Q: Which surface of the target does this nanobody cover?

A: The target is the human enzyme ENPP4, and the surface is a patch of helices and loops with a short stretch of strand. It mixes aromatic side chains with serines and charges of both signs. Every structure and binding outcome here is predicted, and none is measured.

Q: The target sequence is: LPPKLLLVSFDGFRADYLKNYEFPHLQNFIKEGVLVEHVKNVFITKTFPNHYSIVTGLYEESHGIVANSMYDAVTKKHFSDSNDKDPFWWNEAVPIWVTNQLQENRSSAAAMWPGTDVPIHDTISSYFMNYNSSVSFEERLNNITMWLNNSNPPVTFATLYWEEPDASGHKYGPEDKENMSRVLKKIDDLIGDLVQRLKMLGLWENLNVIITSDHGMTQCSQDRLINLDSCIDHSYYTLIDLSPVAAILPKINRTEVYNKLKNCSPHMNVYLKEDIPNRFYYQHNDRIQPIILVADEGWTIVLNESSQKLGDHGYDNSLPSMHPFLAAHGPAFHKGYKHSTINIVDIYPMMCHILGLKPHPNNGTFGHTKCLLVDQWCI

The starting nanobody is: QVQLVESGGGLVQPGGSLRLSCVASGFTFSGSDWYAIGWFRQAPGKEREGLSSISGSSGGYTSYSDSVKGRFTISRDNAKNTVYLQMNSLKPEDTAVYYCAAGEYIRGSDYFTYDYWGQGTQVTVSS

Numbering runs sequentially along each chain, with no antibody scheme. What happens with W34->Y in CDR1 and S53->D in CDR2, two of the nanobody's binding loops?

A: The pair is expected to enhance affinity and becomes the current lead. It shrinks an aromatic side chain and adds a negative charge. Neither the start nor this variant can be placed reliably on the target, so contacts cannot explain the gain.

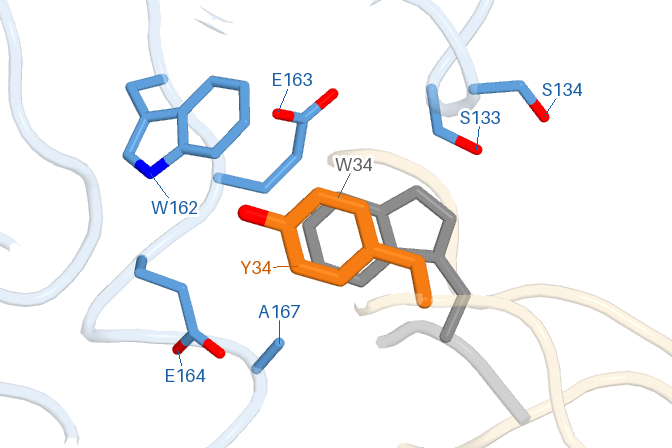
W34->Y near target S133, W162 and E164, with the old side chain gray, the new one orange and target residues blue. Only one of the repeated predictions is pictured each time, with dashes for its possible hydrogen bonds; only those that persist from model to model count as bonds in the text.

Q: What about reverting with D53->S while making D110->E in CDR3?

A: That is expected to reduce affinity, so the current lead stays. One acid disappears and another grows longer, but the binding geometry remains too uncertain to say which matters.

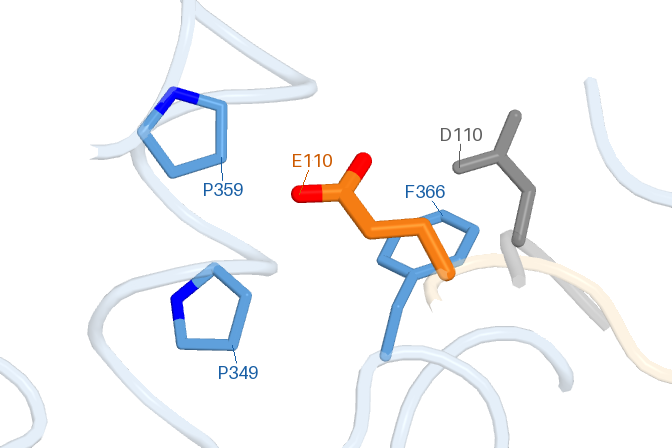
D110->E near target P349, P359 and F366, with the old binder laid onto the new pose.

Q: And D53->S with T113->S in CDR3?

A: This variant is also expected to reduce affinity and is dropped, again without a dependable placement. Both setbacks remove binder D53, which suggests the acid is useful, although neither changes it alone.

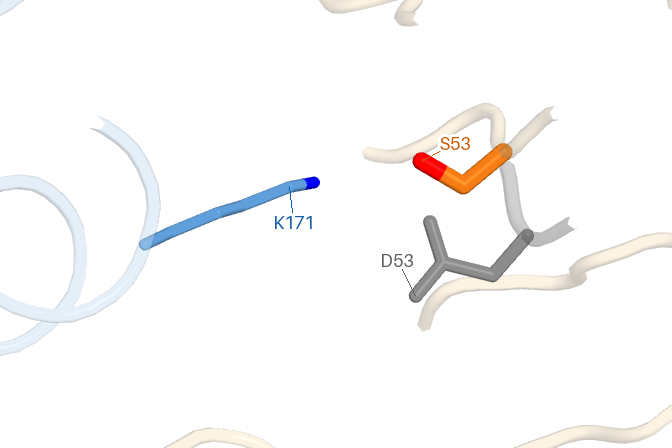
D53->S beside target K171.

Q: How do two new aromatics in CDR3, G108->F and D110->Y, fare?

A: They are expected to reduce affinity, and neither is kept. Trading a flexible glycine and a small acid for bulky rings may restrict the loop, but there are no trustworthy contacts to confirm that.

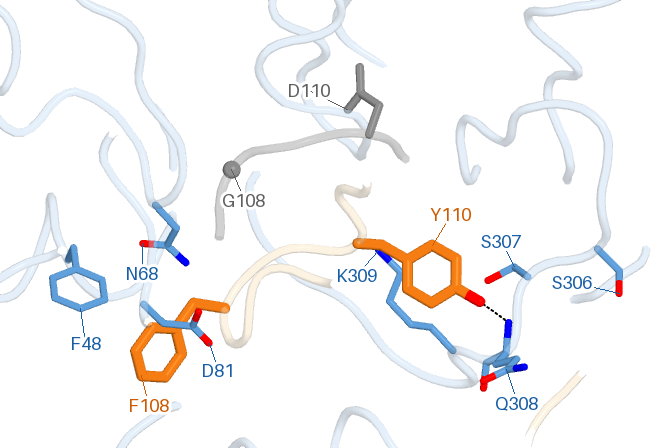
G108->F and D110->Y near target F48, N68, D81 and K309, with the old binder laid onto the new pose.

Q: What comes of Y34->F in CDR1, G59->E in CDR2 and I106->V in CDR3?

A: Together they are expected to enhance affinity greatly, giving a new current lead with a well-defined position on the target. Binder F34 nestles against target S133, W162, E163, E164 and A167. Binder E59 forms a salt bridge with target K186, and binder V106 rests against target Y131. Ring burial, charge pairing and nonpolar contact could all contribute.

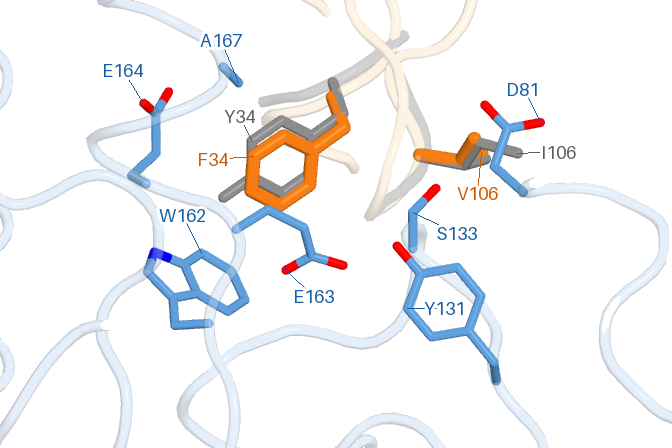
Y34->F and I106->V with target Y131, S133, W162 and A167.

Q: What if F34->Y is made alone?

A: It is expected to reduce affinity sharply, so F34 stays. The phenylalanine fits between target S133, W162 and their neighbors, whereas with tyrosine the nanobody's placement becomes uncertain again. The only difference is a hydroxyl, which suggests that this spot lacks the room or the hydrogen-bond partner for one.

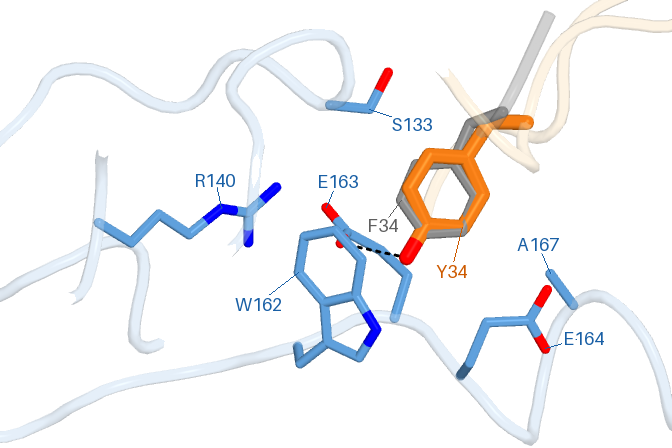
F34->Y among target S133, R140, W162 and E164.

Q: What does G60->S do in CDR2?

A: This edit is expected to reduce affinity and is set aside. Neither residue holds a lasting contact with the target, but the interface shifts elsewhere. Binder Y61, T62 and K69 gain contacts with target K186, R182 and E178, respectively. Meanwhile, binder S32 leaves target S134, and binder E104 and R107 lose hydrogen bonds to target S133 and Y131. Replacing glycine may reshape the loop and force a poor trade.

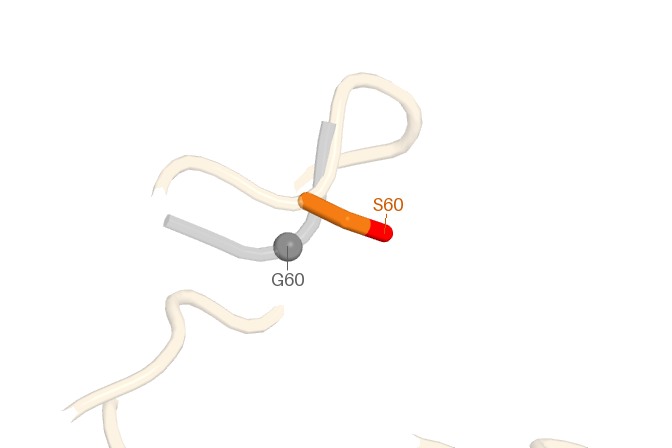
G60->S, with no target residue close enough to be drawn.

Q: And Y111->L in CDR3?

A: It is expected to enhance affinity slightly and is carried forward. The tyrosine lies against target K309, while leucine meets both Q308 and K309, perhaps fitting their side-chain carbons better. A salt bridge also appears between binder D33 and target K186, so the benefit may be partly indirect.

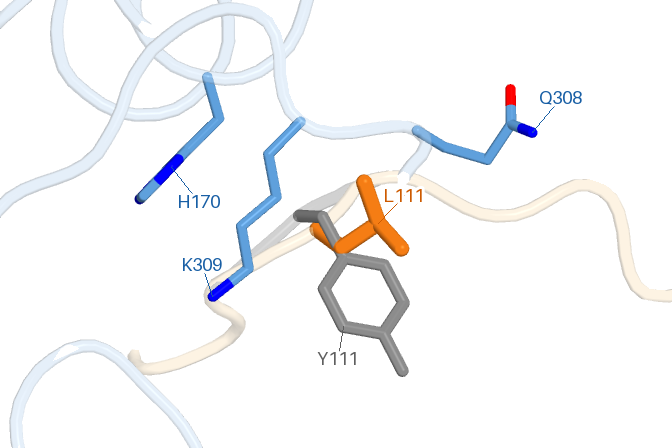
Y111->L beside target H170, Q308 and K309.

Q: Suppose G60->S comes with F112->W in CDR3?

A: That combination is expected to enhance affinity, and both edits enter the current lead. Binder F112 has no consistent partner, but W112 reaches target A167 and K171 and hydrogen-bonds to the A167 backbone. Tryptophan offers a larger ring system and an NH donor that phenylalanine lacks. Binder D110 also gains a hydrogen bond to target H170. Since S60 still makes no lasting contact and is unfavorable alone in an earlier lead, W112 is the likelier source of the gain.

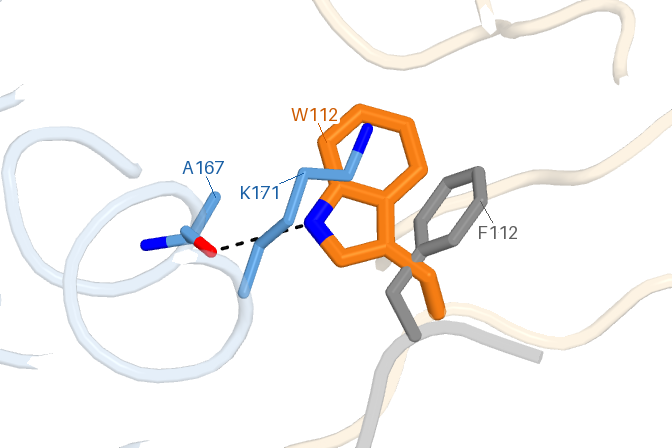
F112->W beside target A167 and K171.

Q: What about D33->W and F34->K in CDR1, with R107->N in CDR3?

A: These are expected to reduce affinity greatly and are discarded. In the current lead, binder D33 and F34 both lie against target W162. Binder R107 reaches among target F48, P114, Y131 and Y161, pairs with D84 and hydrogen-bonds to the M112 backbone. The variant has no reliable placement. Asparagine lacks arginine's reach and charge, lysine puts a charge where a nonpolar ring fits, and tryptophan adds bulk, so any of them could be responsible.

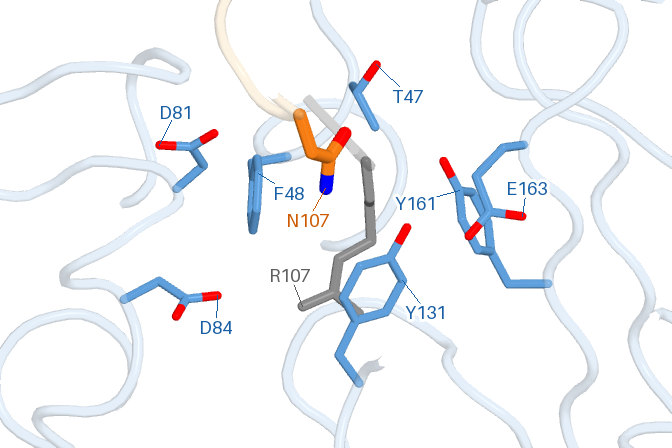
R107->N among target F48, D84, Y131 and Y161.

Q: How do Y61->W and T62->W in CDR2 fare alongside V106->Q and D110->L in CDR3?

A: The set is expected to reduce affinity steeply, leaving the current lead unchanged. Before the edits, binder Y61 leans on target R182, binder T62 grazes target N179 and R182, and binder V106 meets target D81 and Y131. Binder D110 forms a salt bridge with target K46 and hydrogen bonds with H170 and H313, despite the nearby target acids D166 and D312. Afterward, the binding geometry is unresolved. Leucine cannot make those side-chain bonds, a plausible cost, but the other edits may hurt too.

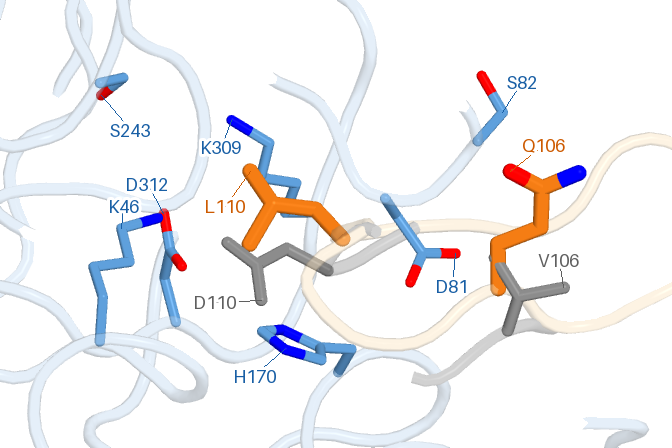
D110->L and V106->Q near target K46, D81, H170 and D312.

Q: What follows from Y35->T in CDR1, S55->Y in CDR2, and L111->H and Y114->F in CDR3?

A: This variant is expected to enhance affinity and takes over as the current lead. Where binder S55 has no regular partner, Y55 hydrogen-bonds to target S168 and lies against K171 and Y172. Binder T35 gives up the old tyrosine's contact with target S134, binder H111 only brushes target K309, and position 114 stays unengaged.

Elsewhere, binder S60, S63 and D110 gain contacts with target R182, K171 and N68, respectively. Binder E59 loses its salt bridge to target K186, and binder E104 its hydrogen bond to target S133. The longer reach of Y55 may explain the net gain, but it is not isolated.

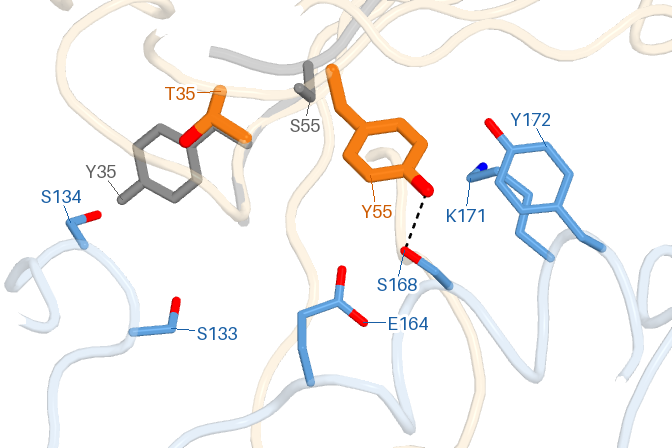
S55->Y and Y35->T with target S134, S168, K171 and Y172.

Q: And G31->A in CDR1, with H111->E and F114->Y in CDR3?

A: Affinity is expected to stay about the same, so the edits are not adopted. Binder positions 31 and 111 only skim target S134 and K309, before and after, and binder Y114 just reaches target K171. Such marginal contacts fit a neutral result, although binder S109 loses touch with target D81 and binder D110 loses its bond to target N68.

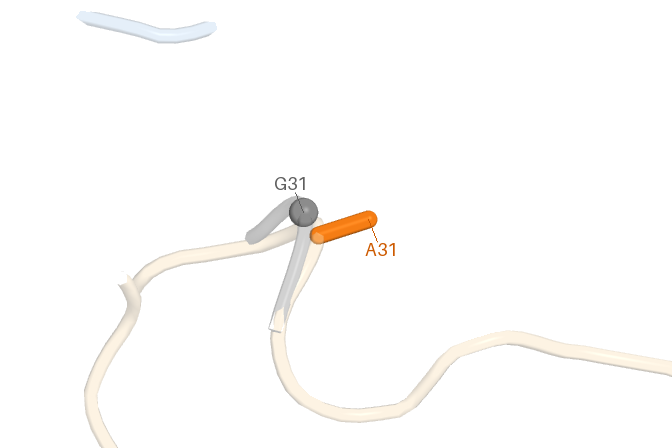
G31->A, with no target residue near enough to be shown.

Q: What if H111->E and F114->Y come with S57->R in CDR2 instead?

A: That is expected to enhance affinity slightly, and all three edits are kept. Unlike the short serine, binder R57 reaches target S136 and hydrogen-bonds to the S134 backbone. Binder E111 and Y114 remain marginal, while binder Y105, V106 and S109 lose contacts with target S133, Y131 and D81, respectively. Comparison with the previous variant points to R57 as the useful edit, though the two also differ at position 31.

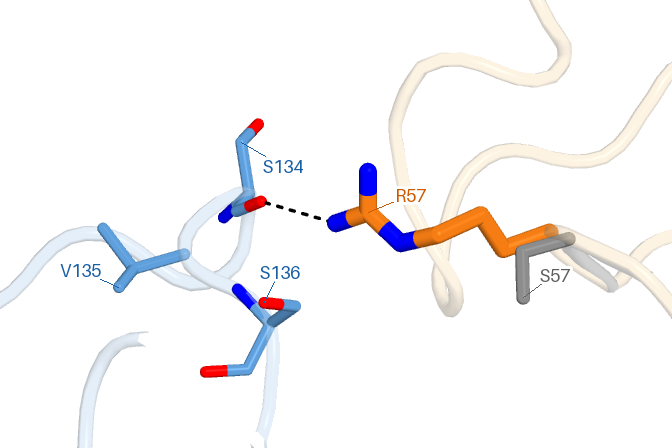
S57->R beside target S134, V135 and S136.

Q: Which design is best overall?

A: The variant just described, which is expected to enhance affinity greatly over the start and has a confidently modelled interface. It carries W34->F, Y35->T, S53->D, S55->Y, S57->R, G59->E, G60->S, I106->V, Y111->E and F112->W.

Its sequence is: QVQLVESGGGLVQPGGSLRLSCVASGFTFSGSDFTAIGWFRQAPGKEREGLSDIYGRSESYTSYSDSVKGRFTISRDNAKNTVYLQMNSLKPEDTAVYYCAAGEYVRGSDEWTYDYWGQGTQVTVSS

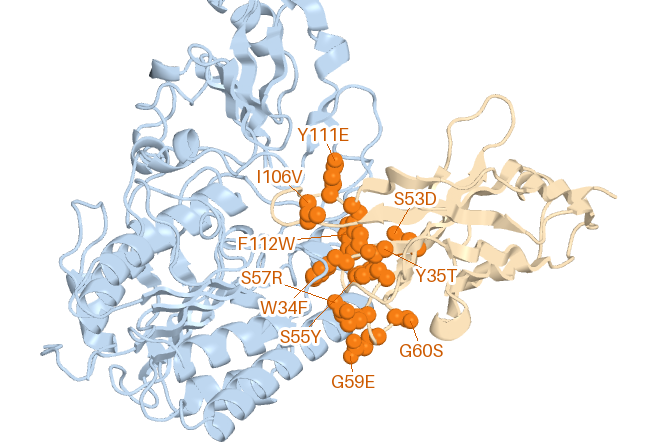
The whole final complex, with the target pale blue, the binder pale orange and side chains that differ from the start as orange spheres.

Q: What does this target want from a binder?

A: In CDR1, the predictions favor phenylalanine at 34 against target W162, the clearest preference established by a single edit. They also favor aromatics that can hydrogen-bond, binder Y55 and W112, along the target stretch from A167 to Y172.

Around those rings, the best model pairs binder acids with target lysines: D53 with K171, E59 once more with K186, and D110 with K46. Long arginines supply reach, with binder R107 extending among target aromatics to D84, and binder R57 perhaps adding a little at target S134. These preferences rest on contacts and grouped edits, so they are less certain. Binder position 111 appears to tolerate varied side chains.

The predictions argue against a hydroxyl on the ring at 34 and, more tentatively, against a charge there, a shorter residue at 107, or replacing the aspartate at 53 or 110.